Student: The target is a Streptococcus acetyltransferase: MIELREISDENFHDCLHIDSGISKEDYVDSVEFSLAEAWSLRPFSHPKAIYNGMDLIGYVSLYCKDRNGEIINFVIDKQYQGKELGRKAVEVCIDYLQTEHSVTQISLPVHEKHLEARKFWKKLGFQESNNIEDDYIFMRRIL

The starting antibody Fv, numbered sequentially along each chain, is: VH: QITLKESGPTLVKPTQTLTLTCTFSGFRFKSLHQRISWIRQPPGKALEWLASIGLLDEKYYNPSLKSRLTVTKDTSKNQVVLTMTNMDPVDTATYYCAREYKYRPFYWGQGTLVTVSS VL: DIQMTQSPSSLSTSVGDRVTITCRASQDIGKKLAWYQQKPGKAPKLLIYDASTLRSGVASRFSGSGSGTDFTFTISSLQPEDVATYFCQQEYSDSLTFGQGTKLEIK

Predicted starting complex, target first:
Amino acid sequence: MIELREISDENFHDCLHIDSGISKEDYVDSVEFSLAEAWSLRPFSHPKAIYNGMDLIGYVSLYCKDRNGEIINFVIDKQYQGKELGRKAVEVCIDYLQTEHSVTQISLPVHEKHLEARKFWKKLGFQESNNIEDDYIFMRRIL
Amino acid sequence: QITLKESGPTLVKPTQTLTLTCTFSGFRFKSLHQRISWIRQPPGKALEWLASIGLLDEKYYNPSLKSRLTVTKDTSKNQVVLTMTNMDPVDTATYYCAREYKYRPFYWGQGTLVTVSS
Amino acid sequence: DIQMTQSPSSLSTSVGDRVTITCRASQDIGKKLAWYQQKPGKAPKLLIYDASTLRSGVASRFSGSGSGTDFTFTISSLQPEDVATYFCQQEYSDSLTFGQGTKLEIK
């Protein structure tokens, strides 16, 4: 069962060691940096540990204001990739944003060259914008 | 395409307040990683960041100049406004507005030279 | 404040030469460093971010490397259109700071 948990003194060290396995093509900030940024953007930021049962499988920083959500720094540890856990984790993230924060649309940026990520988010119902900004393509899903 | 354009006075007397407007087009704020910044460059010298404003109206100021700076945003008009008080001849510079993503400006206005002299 | 120190302050070299410019941060900034090109009378132009990622549309002769406190910008074979001033910028904190610049000229 996939669930989101708060990051605490009991799990933060393990979160810092989450490894996507694709650092050069990941185009994603480190968990350390993501947590520091989330601290500065409170109360709109919601960094979460991603669990499957007792296993820490990933990290995400969720963001919301005025019914708009953003998924930032979504990472599944390489040892848990390719098992449909990423899709399930995103579904849990979407449900959290809808249920806890009344979000009606979610956006996320993907680096234009991160082709695997673009494919992953498209399969999950996110649609690419018509243009590239900052070397990124913004993808959106209406809920 | 994303564009930014600075407007305001090009000549200011010492002690006066400078007000500059950045008018932008081709984007709307859609990420907390996007900011519009004001950056100046005295003739022949390094770039100096002044202020930034982001999606949530969060404001960031250069600590050495913070008491003199105010940045505001009106997204309905696609404008960001910088106010800098107590201008001095050392503040003579080209003033740029720029659109940052992840704390790096990807898009810059053409800049406007502001001369401070009596 | 994170201070950025560039060297050299100016450099004169020939077309086709390899150019190397360095930048040092006053603290560990990971790979959060950008490089800009600025021609006279023009706004800076972002070339490289995250220390080594080329911005889309930037020529492959430009490259960057480094992490922590020491960073290098390289032009593998200088072209006439590369005459400009080059700046580093730390992108680690929400308070941007820039290097003082390196003026590149052709002999």

Tutor: All structures and binding outcomes here are computed predictions, with no measurements behind them.

Student: What happens with K to N at VH position 30, in CDR-H1, plus R to N at VL position 55, in CDR-L2?

Tutor: Predicted affinity decreases sharply. VH K30 starts with a salt bridge to target E133 and rests against target F138, while VL R55 grazes target D135. The variant cannot be placed reliably. Removing positive charges near acidic residues may be the cause, but neither edit is isolated.

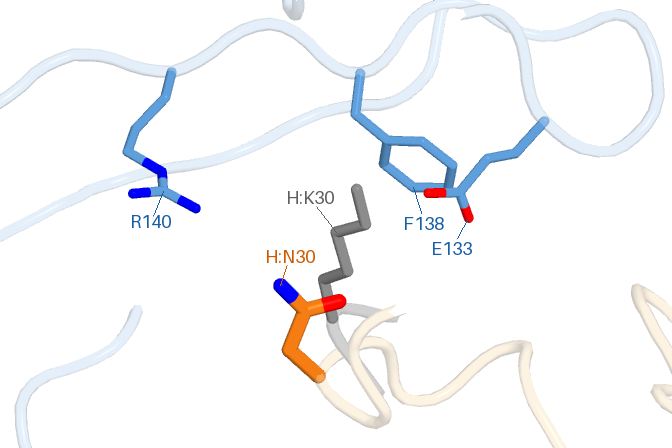
K to N at VH position 30 is overlaid on the earlier pose near target E133, F138 and R140, with the old side chain gray, the new orange and target residues blue. Throughout, dashed lines are the polar contacts of just the one model drawn; the description keeps to bonds found in a majority of the models.

Student: What about F to L at VH position 27 with H to R at VH position 33, both in CDR-H1?

Tutor: Predicted affinity increases, making this the best design so far. VH H33 hydrogen-bonds to target E37; arginine forms salt bridges with target D29 and E37 and still lies against E37 and I72. VH L27 loses a faint touch on target E133, and VH Y103 loses its hydrogen bond to target E37. The new charge pairing plausibly outweighs these losses, though either edit could contribute.

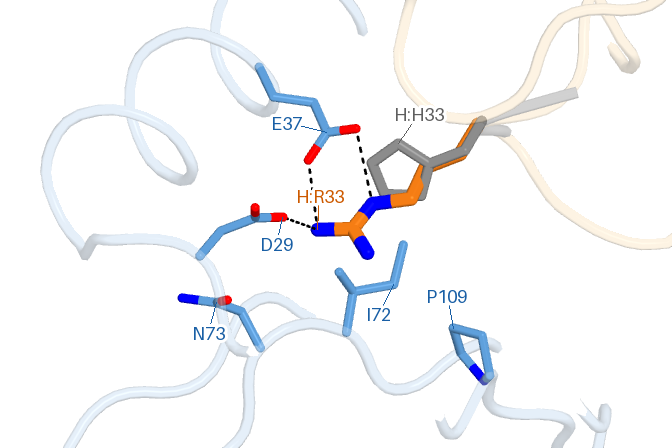
H to R at VH position 33 is shown with target D29, E37 and I72.

Student: On that design, how do K to R at VH position 30 and P to L at VH position 105, in CDR-H3, fare?

Tutor: They bring a large increase in predicted affinity, and both carry forward. The binder shifts, and VH position 30 trades target E133 and F138 for packing against Y63 and a salt bridge with E70. VH R28 also pairs with target E70 and gains a backbone hydrogen bond to E133, while VH S31 switches its hydrogen bond from target E70 to E37. VH position 105 has no lasting contact either way, but replacing proline could reshape the loop, so the credit belongs to the pair.

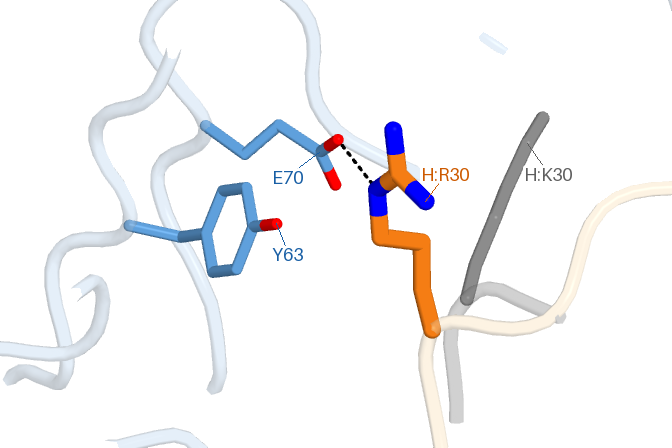
K to R at VH position 30 appears in the new pose beside target Y63 and E70.

Student: And R to E at VH position 28 with Q to L at VH position 34, both in CDR-H1?

Tutor: Predicted affinity decreases greatly, so neither stays. VH E28 keeps the backbone bond to target E133 but loses the E70 salt bridge and F138 packing. VH L34 gives up only marginal contacts. The pose moves, and VH R30 leaves target Y63 and E70. Repulsion between the new glutamate and target E70 is a likely contributor.

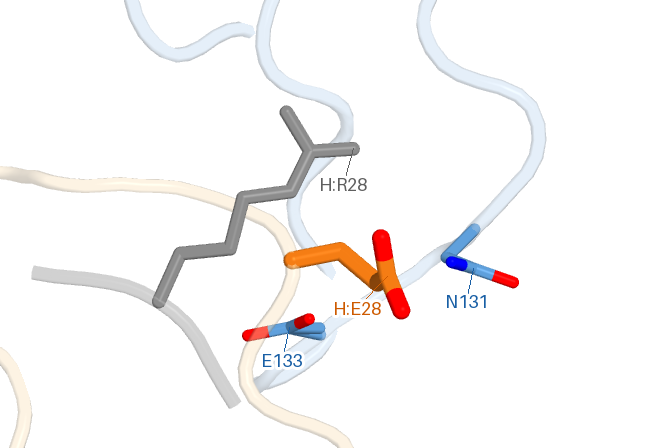
R to E at VH position 28 appears in the new pose with target N131 and E133.

Student: What follows from F to L at VH position 106, in CDR-H3, and Y to F at VL position 49, in the framework?

Tutor: A steep decrease in predicted affinity rules the pair out. In the best design so far, VH F106 lies against target D134 and D135, and VL Y49 hydrogen-bonds to target H111 and D135. The variant has no dependable binding arrangement. Losing the VH ring, the VL hydroxyl or both could explain that.

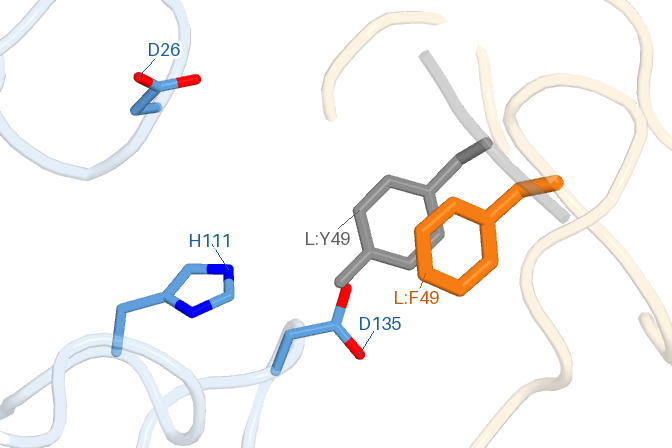
Y to F at VL position 49 is shown with target D26, H111 and D135.

Student: How about L to W at VH position 55, in CDR-H2, with K to H at VH position 102, in CDR-H3?

Tutor: Predicted affinity decreases markedly, and both are dropped. Either side chain at VH position 55 meets target L41. VH K102, however, forms salt bridges with target D26 and D29 and bonds to the E25 backbone, whereas histidine holds no stable contact. Being shorter and mostly neutral, it probably suits this acidic patch poorly, although the bulky tryptophan may also cost something.

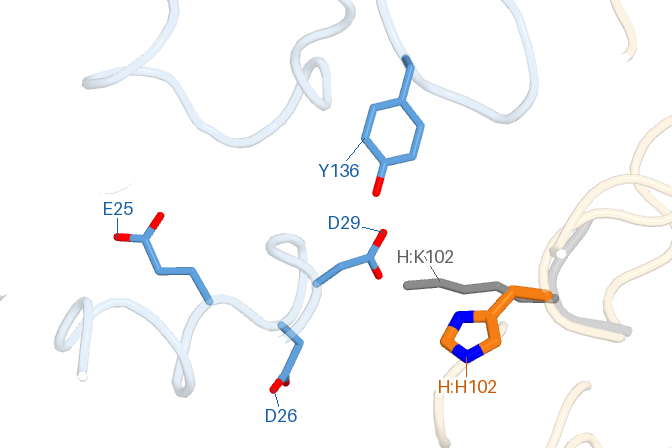
K to H at VH position 102 is shown with target E25, D26 and D29.

Student: What do R to M at VH position 28 and L to N at VH position 56, in CDR-H2, do?

Tutor: They decrease predicted affinity and are not kept. VH M28 retains none of arginine's hold on target E70, E133 and F138. VH position 56 exchanges packing against target S40 for a brush with F44 and K65. VH Q34 gains a hydrogen bond to target D134, but that apparently cannot offset the lost charge pairing and packing.

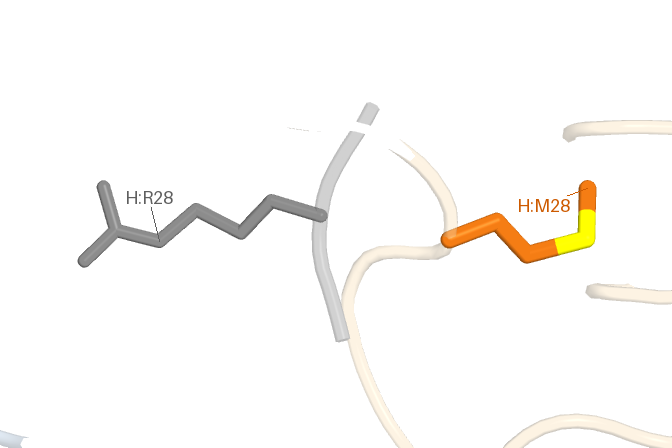
R to M at VH position 28 appears in the new pose, with no target residue near enough to draw.

Student: And R to N at VH position 30 with L to F at VH position 32, also in CDR-H1?

Tutor: Predicted affinity decreases, so the best design so far stands. In a shifted pose, VH N30 hydrogen-bonds to target S107 and E133. VH position 32 moves from target F33, E37 and S40 to Y63, C64, K65 and E70. Neither VH position 28 nor 30 now forms a salt bridge with target E70, which suggests the new contacts are poor substitutes.

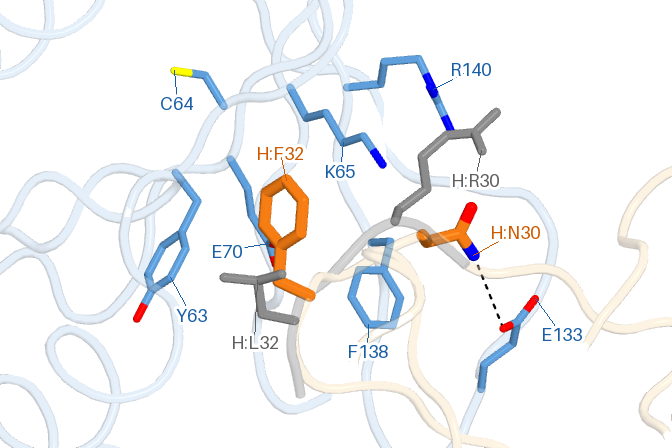
R to N at VH position 30 and L to F at VH position 32 appear in the new pose with target Y63, K65, E70, E133 and F138.

Student: What if R to N at VH position 30 comes with L to R at VL position 54, in CDR-L2?

Tutor: The decrease in predicted affinity is large, and both are discarded. VL position 54 only skims target K113 and D135, before and after. The binder shifts, VH N30 settles against target F138, and the salt bridges to target E70 vanish again. Every trial with this asparagine has lost ground, though always alongside another edit.

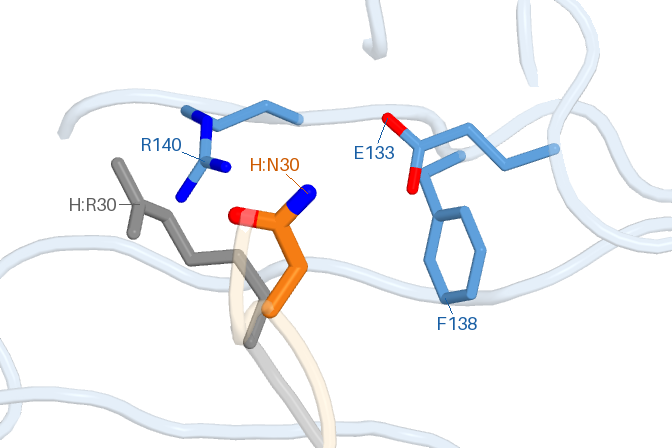
R to N at VH position 30 appears in the new pose with target E133, F138 and R140.

Student: What does Y to W at VL position 49 do alone?

Tutor: It decreases predicted affinity severely, so tyrosine stays. No trustworthy pose emerges. Tryptophan is larger and lacks the hydroxyl, so it probably cannot reproduce tyrosine's hydrogen bonds to target H111 and D135. The earlier phenylalanine variant also fits the inference that an aromatic ring is not enough.

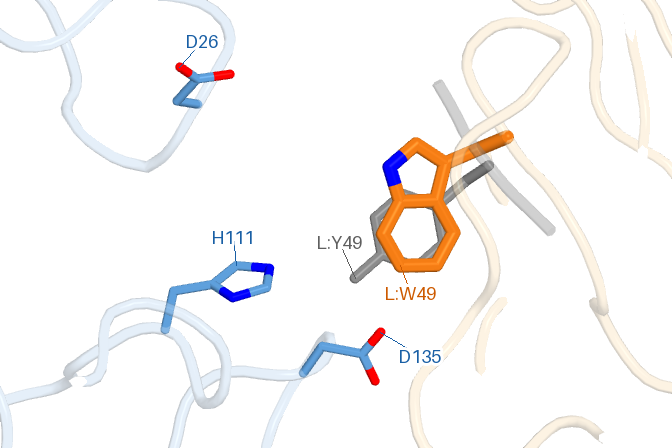
Y to W at VL position 49 is shown with target D26, H111 and D135.

Student: And R to E at VH position 28 by itself?

Tutor: Predicted affinity decreases strongly, and arginine remains. The pose shifts, and VH E28 loses target E70 and F138, keeping just a trace of contact with E133. Bonds from VH Y101 to target Y136 and VH K102 to target E25 also disappear. This edit is therefore harmful without the one at VH position 34. Together with the methionine result, it suggests a need for positive charge here.

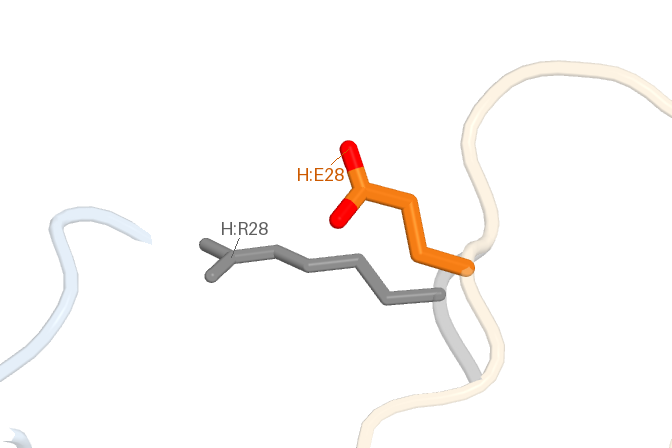
R to E at VH position 28 appears in the new pose, with no target residue within drawing range.

Student: How does F to Y at VH position 106 turn out?

Tutor: Predicted affinity decreases substantially, so phenylalanine is retained. Tyrosine still lies against target D134 and D135, so the local contacts do not explain it. Elsewhere, VH Y101 and K102 lose hydrogen bonds, and VL T53 leaves target K113. Perhaps the added hydroxyl disturbs a close fit.

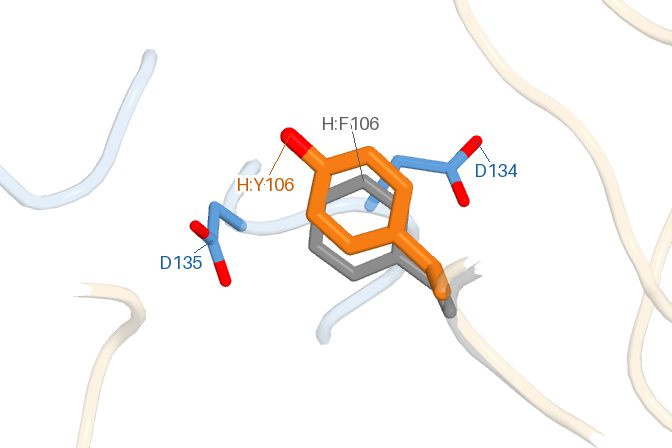
F to Y at VH position 106 is shown with target D134 and D135.

Student: What about K to R at VH position 102?

Tutor: Predicted affinity increases, and this becomes the best design so far. Arginine preserves the salt bridges to target D26 and D29 and the bond to the E25 backbone, while adding packing against E25 and D26. Its broad, charged end seems to cover this patch better than lysine does, while supplying the reach and charge histidine lacks.

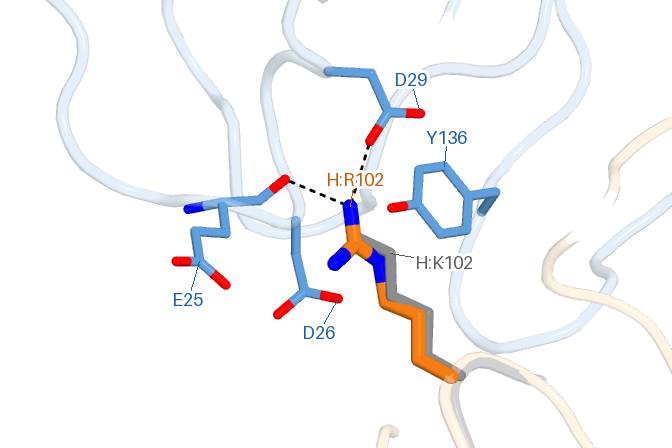
K to R at VH position 102 is shown with target E25, D26 and D29.

Student: And R to M at VH position 30 with Y to I at VH position 101, in CDR-H3?

Tutor: There is a sharp decrease in predicted affinity, and neither is adopted. The variant's placement is too uncertain to read. Methionine cannot replace the salt bridge to target E70, and isoleucine lacks the ring and hydroxyl of VH Y101, which rests against target D134 and Y136 and hydrogen-bonds to Y136. Either loss could be responsible.

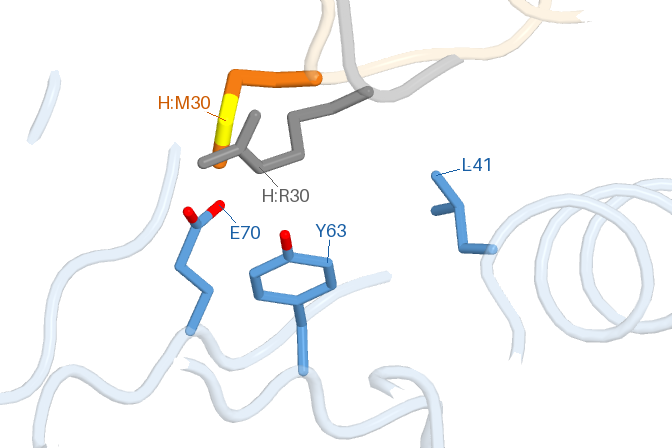
R to M at VH position 30 is overlaid on the earlier pose near target L41, Y63 and E70.

Student: Which design is best overall?

Tutor: It carries, all in VH, F to L at position 27, K to R at positions 30 and 102, H to R at position 33, and P to L at position 105. Its predicted affinity is far above the start's, and its interface is confidently modelled: VH: QITLKESGPTLVKPTQTLTLTCTFSGLRFRSLRQRISWIRQPPGKALEWLASIGLLDEKYYNPSLKSRLTVTKDTSKNQVVLTMTNMDPVDTATYYCAREYRYRLFYWGQGTLVTVSS VL: DIQMTQSPSSLSTSVGDRVTITCRASQDIGKKLAWYQQKPGKAPKLLIYDASTLRSGVASRFSGSGSGTDFTFTISSLQPEDVATYFCQQEYSDSLTFGQGTKLEIK

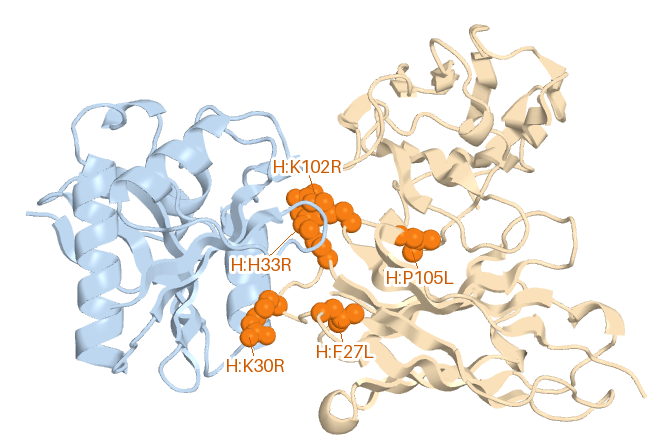
The final complex shows the target in pale blue, the binder in pale orange and side chains differing from the start as orange spheres.

Student: What does this target want from a binder?

Tutor: The predictions favor long, positive side chains facing its acidic surface. VH R28 and R30 meet target E70, VH R33 meets target D29, and VH R102 meets target D26 and D29. The unedited VH R99 pairs with target E133 and D134, and VH R104 with target D26.

They also favor particular aromatics: tyrosine at VL position 49 for target H111 and D135, phenylalanine at VH position 106 against target D134 and D135, and, less certainly, tyrosine at VH position 101. VH L32, L55 and L56 supply nonpolar packing along the target's helical stretch from F33 to L41.

The predictions argue against neutralizing or reversing the positive charges, especially at VH position 28, and against treating aromatic rings as interchangeable at VL position 49 or VH position 106.